Q: The target is dynein light chain from Macrostomum lignano: MSLYSSNSVLAGQHSAAGSMDEEVKRNVLEVIQLACDTHGNSREAVARSIKQQLDRQLAPNWQVIVGKTFVCNVSYEKSTLGYFEVGPHKVVVFKAACF

The starting binder is: MEKEYVKANIEFLKELKKFKDLYRLIIEFKDKNGKEPTNQIISDKEFVEELKKLFKEDLKNAYIHIEPFKLKEEQ

The two are predicted to dock like this:
């Protein structure tokens, strides 16, 4: 039986039950840092770069949000949600629950 | 073999108050097994329009739209 659970992650905090494994988180952070180093201030280009690399390295269907000021409410495959702050960018990554 | 799905809400409410006008980007899937909006992002107009373009390129099976959003004041 599939289980759905709901968790809330408060702004400026990095806690959510069933979030990303530490090894995966480290790999994702490296991808994000490279994208930011390569594309600088273009949040669109950074987001595209991150998605391309995550889909290639960690299997498809990653969604990436790169911004400064936003709220998101997302449904994600268990253990795939990550939140990162790199330079001026706030980055949310997850595998979408889309079919 | 069923996938487990979790919902999360990631908020930067203090920063949102800086915007006079807010908008909600809504991503809904065409296969309607329920009434759940799957993903929502709230921000200023420029950002949600940017995200709409990006998600539209990638999520061909989703209905994606933007609506105005107002923060509720709680006393």
């Amino acid at each position: 039986m599939s289980l759905y659970s709901s968790n809330s992650v408060l702004a400026g905090q990095h806690s959510a039950a069933g979030s990303m494994d530490e090894e995966v988180k480290r790999n994702v952070l490296e991808v994000i840092q490279l994208a930011c180093d390569t594309h600088g201030n273009s949040r669109e280009a950074v987001a595209r770069s991150i998605k391309q690399q995550l889909d290639r390295q960690l299997a498809p269907n990653w969604q990436v949000i790169v911004g400064k000021t936003f709220v998101c409410n997302v449904s994600y495959e268990k253990s795939t949600l990550g939140y990162f702050e790199v330079g001026p960018h706030k980055v949310v990554v997850f595998k979408a629950a889309c079919f | 073999m069923e996938k487990e799905y979790v919902k999360a809400n990631i908020e930067f409410l203090k920063e949102l108050k800086k915007f006079k006008d807010l908008y909600r980007l809504i991503i809904e899937f065409k296969d309607k097994n329920g009434k759940e909006p799957t993903n929502q992002i709230i921000s200023d107009k420029e950002f949600v329009e940017e995200l709409k373009k990006l998600f539209k390129e990638d999520l061909k099976n989703a209905y994606i739209h933007i609506e105005p959003f107002k923060l509720k004041e709680e006393q």

A: Every structure and binding effect discussed here is inferred by computation, not observed in an experiment.

Q: The first mutant swaps E to I at position 28 and Y to E at 63. Which binds more tightly, this or the starting design?

A: Neither; they look equivalent in the predictions. These positions, in the binder's second and fourth strands, make no steady contact with the target before or after, which probably explains the tie. The starting design stays.

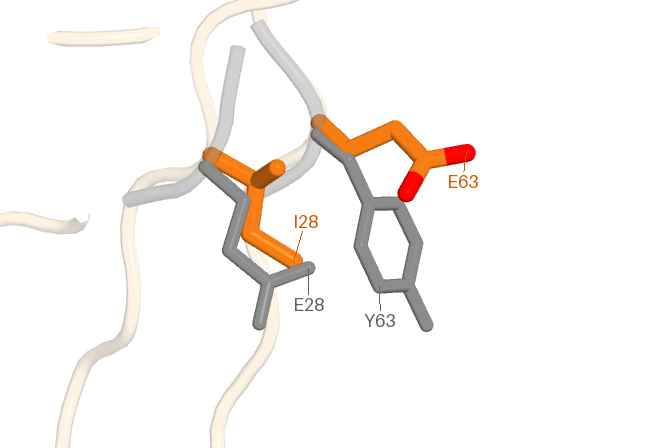
The swaps at 28 and 63, with no target residue near enough to draw; close-ups show old side chains in gray, new ones in orange and target residues in blue. These views use one predicted model apiece and draw its polar contacts as dashes; a bond that most other predictions lack is treated as absent in the text.

Q: With I to L at position 10, F to D at 12 and P to R at 37, is the binder tighter or looser?

A: Tighter, by prediction. In the first strand, L10 keeps the backbone hydrogen bond to target C72, while its side chain trades target V92 for target L10 and A11. Loop residue 12 gives up target Y83 and K90, and R37, in the third strand, newly reaches target S75. Binder L13 and L16 also gain nonpolar contacts. No swap can be credited alone, and all three carry forward.

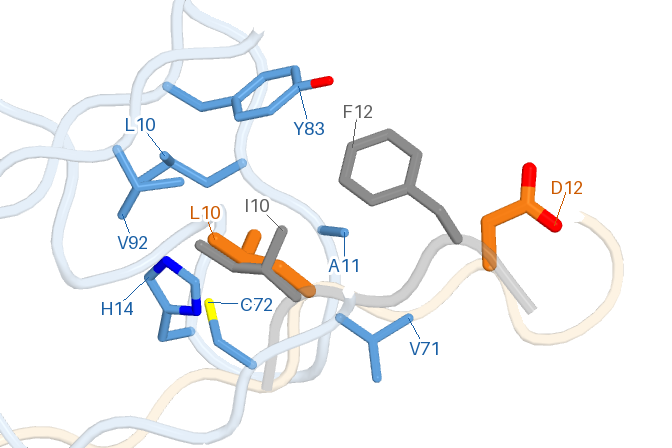
The swaps at 10 and 12, with target residues including L10, A11, V71, C72, Y83 and V92.

Q: If we swap A to F at position 8, L to E at 10 and F to M at 55, does the binder hold on differently?

A: Not really; the computed hold is about the same. Yet the pose shifts. Residue 8 loses its backbone bond to target V74, E10 has no steady partner, and M55, in the second helix, keeps target I65 but loses Q63. The contacts don't explain why this costs so little. The swaps are dropped.

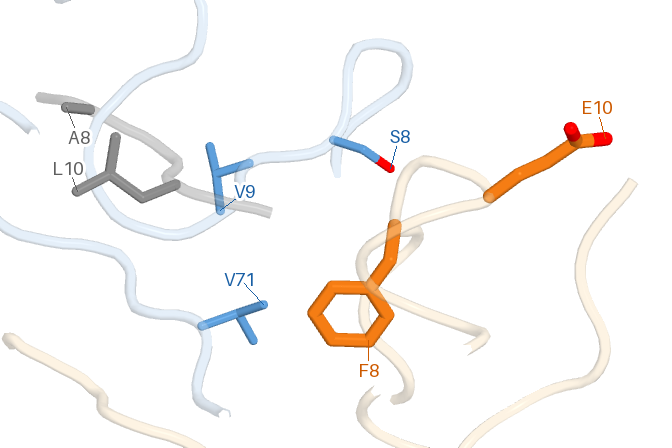
The swaps at 8 and 10, with the old binder laid onto the new pose near target S8, V9 and V71.

Q: Would L to F at position 10 and I to S at 41 hurt the grip?

A: No, predicted binding holds steady. F10 keeps its backbone bond and spreads across target L81, Y83 and V92, while the small, polar S41 in the third strand loses close contact with target I65 and F70. A gain may offset a loss. Neither swap is kept.

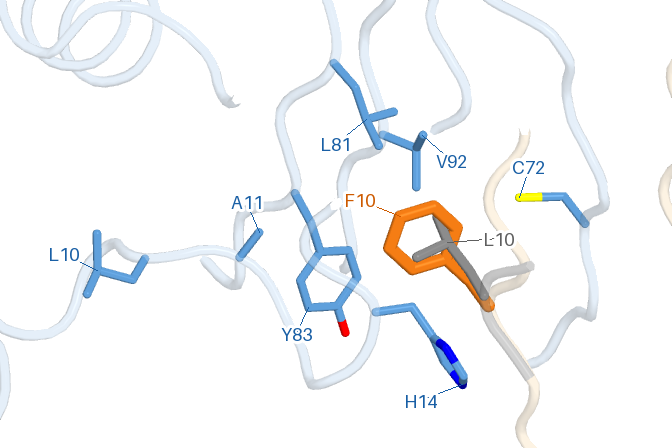
L to F at 10, with target residues including C72, L81, Y83 and V92.

Q: Is binding gained or reduced with K to R at position 7 and L to M at 59?

A: Gained, the predictions say. K7 only brushes the target's strand, whereas R7 hydrogen-bonds to target N73 and S75, plausibly because arginine's broad tip offers more donors. Loop residue 59 keeps target Q63 but loses F99. Arginine is the likelier contributor, though it isn't isolated. This becomes the best design so far.

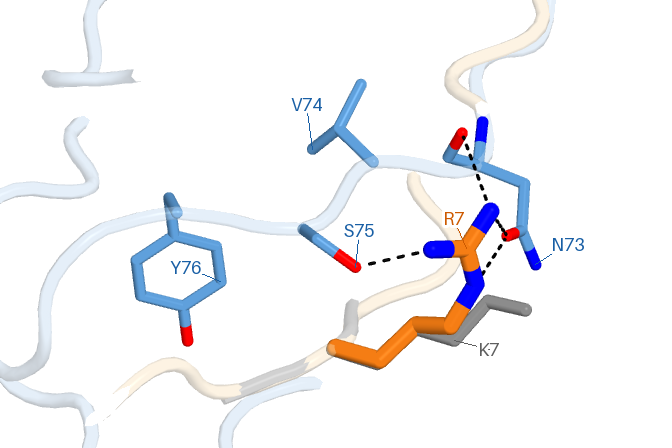
K to R at 7, beside target N73, V74, S75 and Y76.

Q: Would N to K at position 9, with E to I at 28, mature affinity?

A: No, predicted affinity stays flat. In the first strand, K9 still touches target N73 but trades the hydrogen bond there for a backbone bond to target L3, perhaps an even exchange. Position 28 again has no steady contact. Neither swap stays.

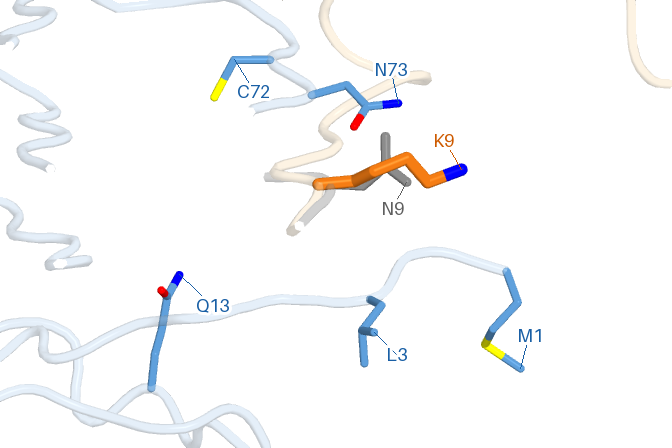
N to K at 9, with target residues including L3 and N73.

Q: Take L to E at position 16 and F to H at 19. Does this mutant or the best design so far bind more tightly?

A: The best design so far does, by prediction. L16, in the first helix, covers target T69, F70 and V71, and F19, in a loop, leans on T69. Neither replacement makes steady contact, suggesting this largely nonpolar patch suits greasy side chains. Both swaps are discarded.

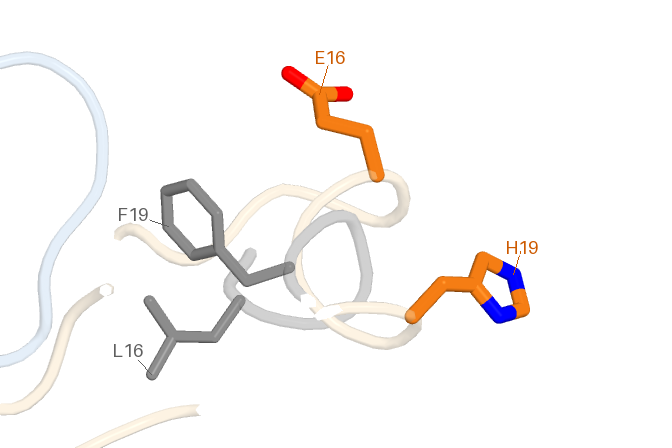
The swaps at 16 and 19, with the old binder laid onto the new pose and no target residue near enough to draw.

Q: Do F to W at position 55 and D to A at 58 make a tighter or looser binder?

A: Looser, as modelled. Both sit in the second helix. W55 adds target F94 to its contacts with Q63 and I65, but A58 cannot keep aspartate's salt bridge to target K51 or hydrogen bond to Q63. Either the lost polar contacts or tryptophan's bulk could be responsible. Neither is retained.

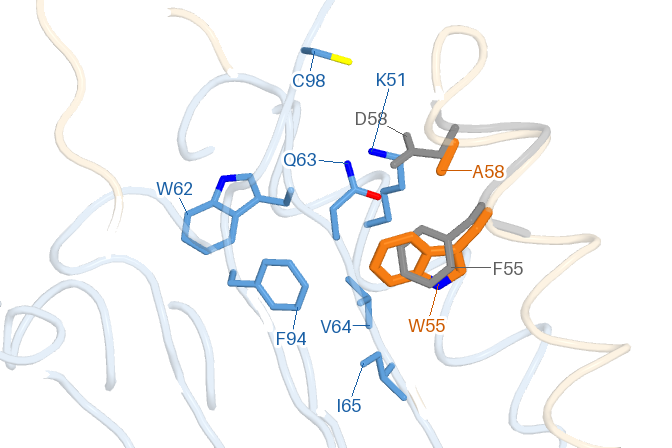
The swaps at 55 and 58, with target residues including K51, Q63, I65 and F94.

Q: If we swap K to A at position 32 and Q to T at 40, does the hold change?

A: Yes, it is predicted to hold on better. Loop residue 32 gives up its salt bridge to target E77, and binder K3 takes that over. T40 keeps the backbone bond to target N73, and threonine's branched shape may favor the third strand. Binder D58 loses its salt bridge and hydrogen bond here too, so those seem dispensable. The contacts don't clearly explain the gain, but both swaps carry forward.

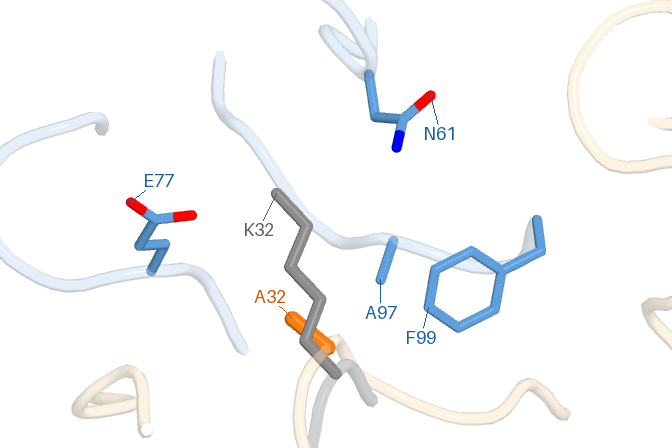
K to A at 32, with target N61, E77, A97 and F99.

Q: Would glutamines in place of E11, L51 and E57 hurt the binder's grip?

A: No, binding is expected to hold steady. Loop residue 11 still touches target V71. In the second helix, residue 51 loosens its contact with target I65, and 57 loses its salt bridge to target R48. Neither contact appears essential by this comparison. The swaps aren't kept.

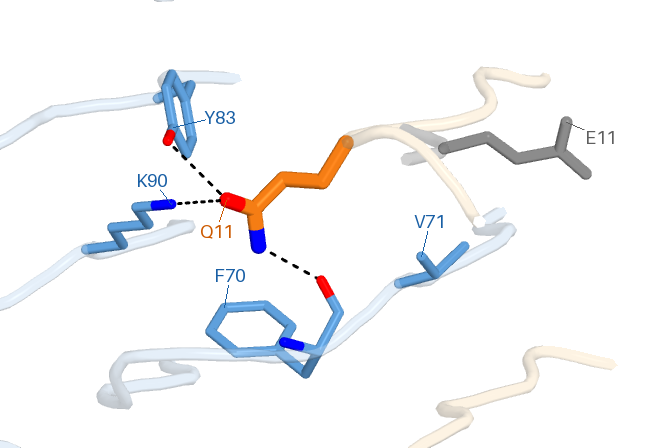
E to Q at 11, near target F70, V71, Y83 and K90.

Q: Is binding gained or reduced with Y to E at position 5, E to I at 11 and I to M at 42?

A: Greatly reduced, by prediction. Y5, in the first strand, lies against target Y76 and E77 and hydrogen-bonds to the backbone of A96. E5 instead meets target N73 in a shifted pose, and binder K3 and E4 lose their links to target E77 and K78. I11 and M42 still touch target V71. Replacing a ring with an acid beside the acidic E77 is a plausible cause. All are dropped.

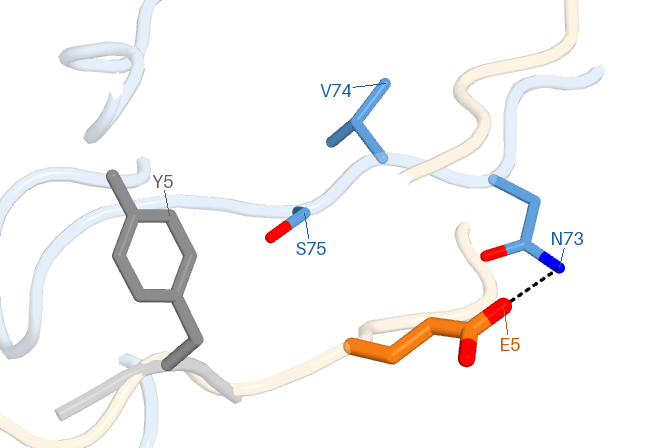
Y to E at 5, with the old binder laid onto the new pose near target N73, V74 and S75.

Q: Would I to L at position 42 and A to M at 62 count as affinity maturation?

A: No, they erode predicted affinity. L42 keeps the third strand's backbone bond to target V71, and loop residue 62 only grazes the target either way. Binder L13, L16 and K18 lose contacts around target T69 to V71. Isoleucine may brace the strand better, but the cause is uncertain. Neither swap stays.

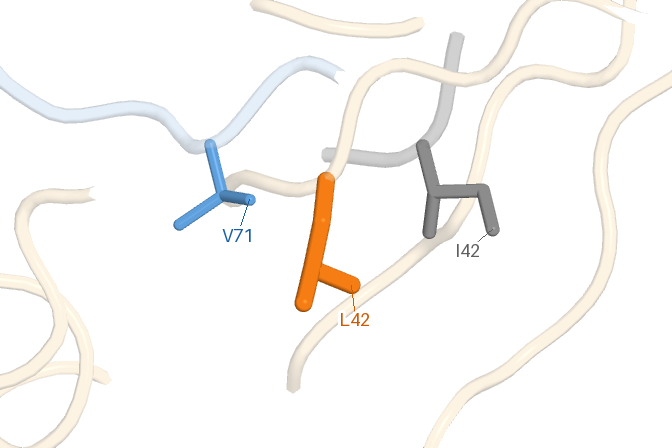
I to L at 42, beside target V71.

Q: Compare R to E at position 7, plus T to Y at 40, with the best design so far. Which binds more tightly?

A: The predictions favor the best design so far. E7 touches target N73 but loses arginine's hydrogen bond to it, along with the contact to V74. Y40 keeps its backbone bond and adds contact with N73. This fits a preference for arginine at 7, though tyrosine may share the blame. Both are discarded.

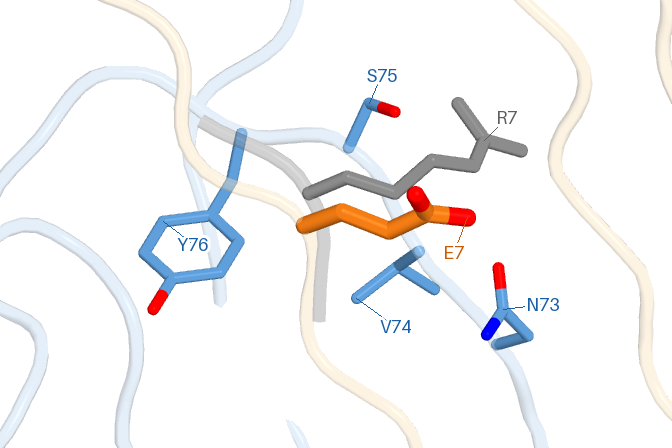
R to E at 7, beside target N73, V74, S75 and Y76.

Q: With V to I at position 6, A to G at 8 and K to R at 30, is binding tighter or looser?

A: Looser, as computed. Residues 6 and 8 lose their backbone bonds to target Y76 and V74, and flexible glycine may weaken that strand pairing. In the second strand, residue 30 moves its backbone bond from target C98 to F99. None carries forward.

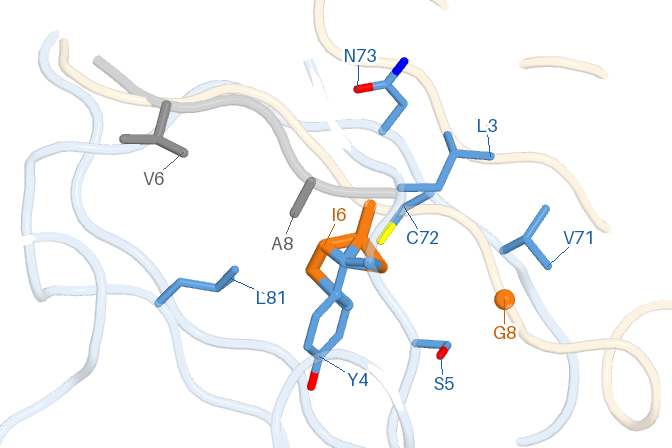
The swaps at 6 and 8, with the old binder laid onto the new pose near target residues including Y4, V71, C72 and N73.

Q: If we swap F to A at position 29, D to F at 31 and L to Y at 54, does the hold differ?

A: Yes, it loses much of its predicted hold. In the second strand, A29 gives up the ring's contacts with target A96 and A97, while F31 reaches target C98 and F99. In the second helix, Y54 trades target E44 for A47, and binder F47 and F55 lose contacts. Both regions may be disturbed, so the blame can't be assigned. The mutant is dropped.

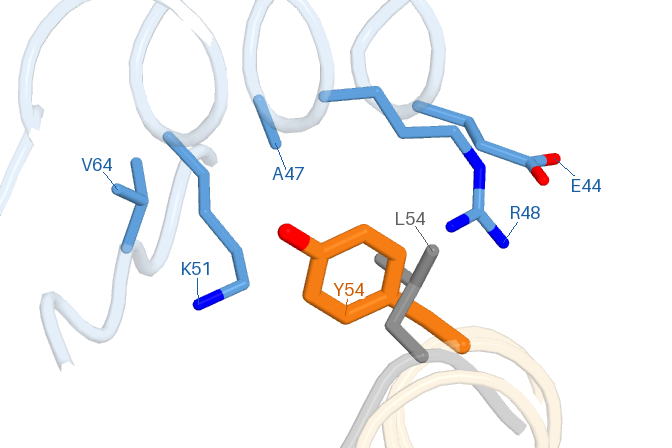
L to Y at 54, with target residues including E44, A47, R48 and K51.

Q: Would Y to E at position 5, F to A at 19 and I to N at 42 hurt the grip?

A: Yes, they would weaken predicted binding sharply. Again the pose shifts, E5 lands near target N73, and binder K3 and E4 lose their partners. A19 lets go of target T69, while N42 keeps its backbone bond. The repeat casts suspicion on E5, although both such mutants also change position 42. Nothing is kept.

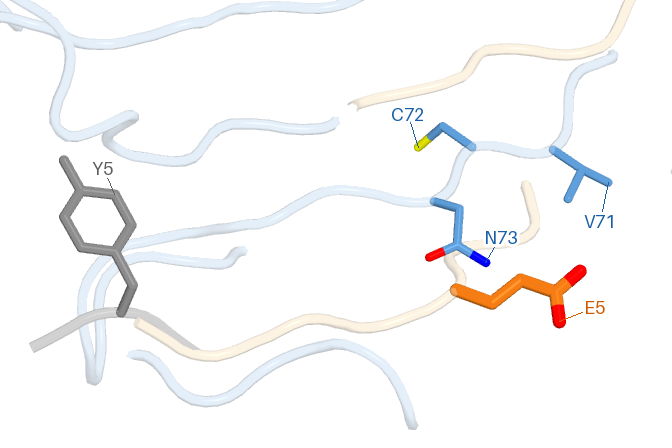
Y to E at 5, with the old binder laid onto the new pose near target V71, C72 and N73.

Q: Is binding gained or reduced with K to I at position 30 and I to K at 41?

A: Heavily reduced in the prediction. Residue 30 loses its backbone bond to target C98. K41 loses target F70 and puts a charged side chain against target I65 and C72. Since serine was tolerated at 41, burying a charge may matter more than losing isoleucine. Both swaps are dropped.

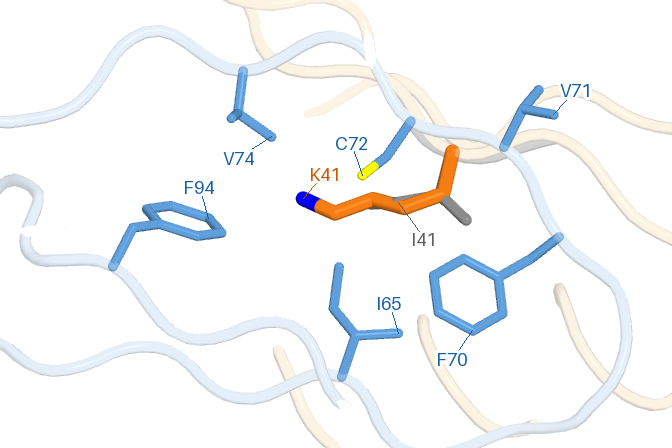
I to K at 41, with target residues including I65, F70, C72 and F94.

Q: Would D to M at position 31 and T to L at 38 mature affinity?

A: No, predicted affinity falls steeply. M31 gains contact with target A97, and residue 38, in the third strand, only skims target N73 either way. Binder N9 loses its hydrogen bond to that N73, and F29 its contact with target A96. These small changes don't explain so large a drop. Neither swap stays.

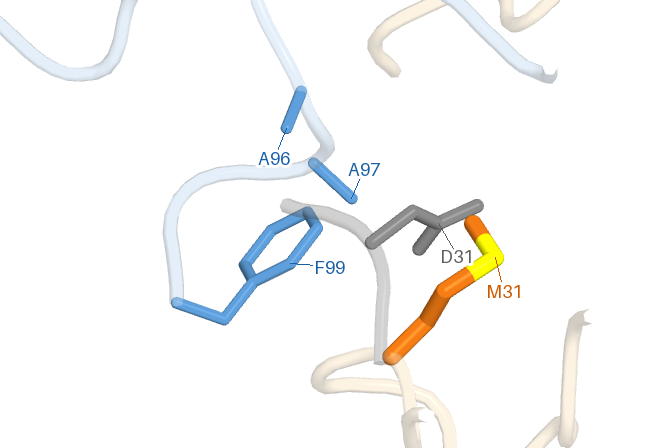
D to M at 31, near target A96, A97 and F99.

Q: Which design is best overall?

A: The one carrying R7, L10, D12, A32, R37, T40 and M59, predicted to bind far better than the start: MEKEYVRANLEDLKELKKFKDLYRLIIEFKDANGKERTNTIISDKEFVEELKKLFKEDMKNAYIHIEPFKLKEEQ

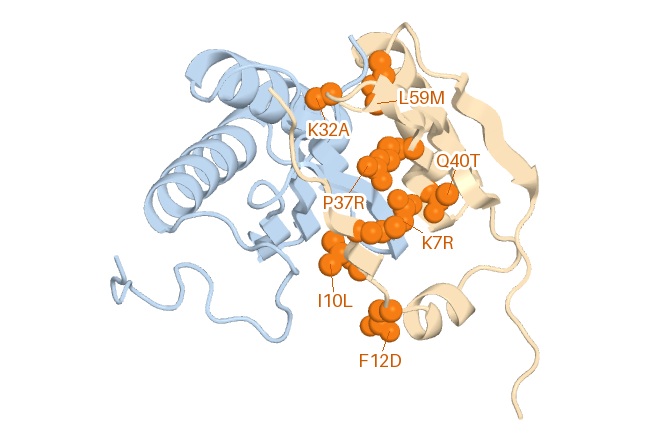
The final complex, with the target pale blue, the binder pale orange and side chains that differ from the start as orange spheres.

Q: What does this target want from a binder?

A: The predictions favor backbone pairing along target V71 to K78, through binder positions 4, 6, 8 and 10 in and beside the first strand, and 40 and 42 in the third. Position 30 adds a backbone bond to target C98. Among side chains, they favor tyrosine at 5 against target Y76 and E77, arginine at 7 bonding to target N73, and isoleucine at 42.

They also favor nonpolar cover: binder L16 and F19 around target T69, F29 against target A96 and A97, and I41, F47 and F55 around target I65. Individual salt bridges seem more negotiable, and positions 10, 28 and 63 tolerate substitution.

The changes to avoid are acids at 5, 7 or 16, glycine at 8, lysine at 41 and large nonpolar residues in place of D31. Each appears only alongside other swaps, so these warnings are inferences from the predicted losses.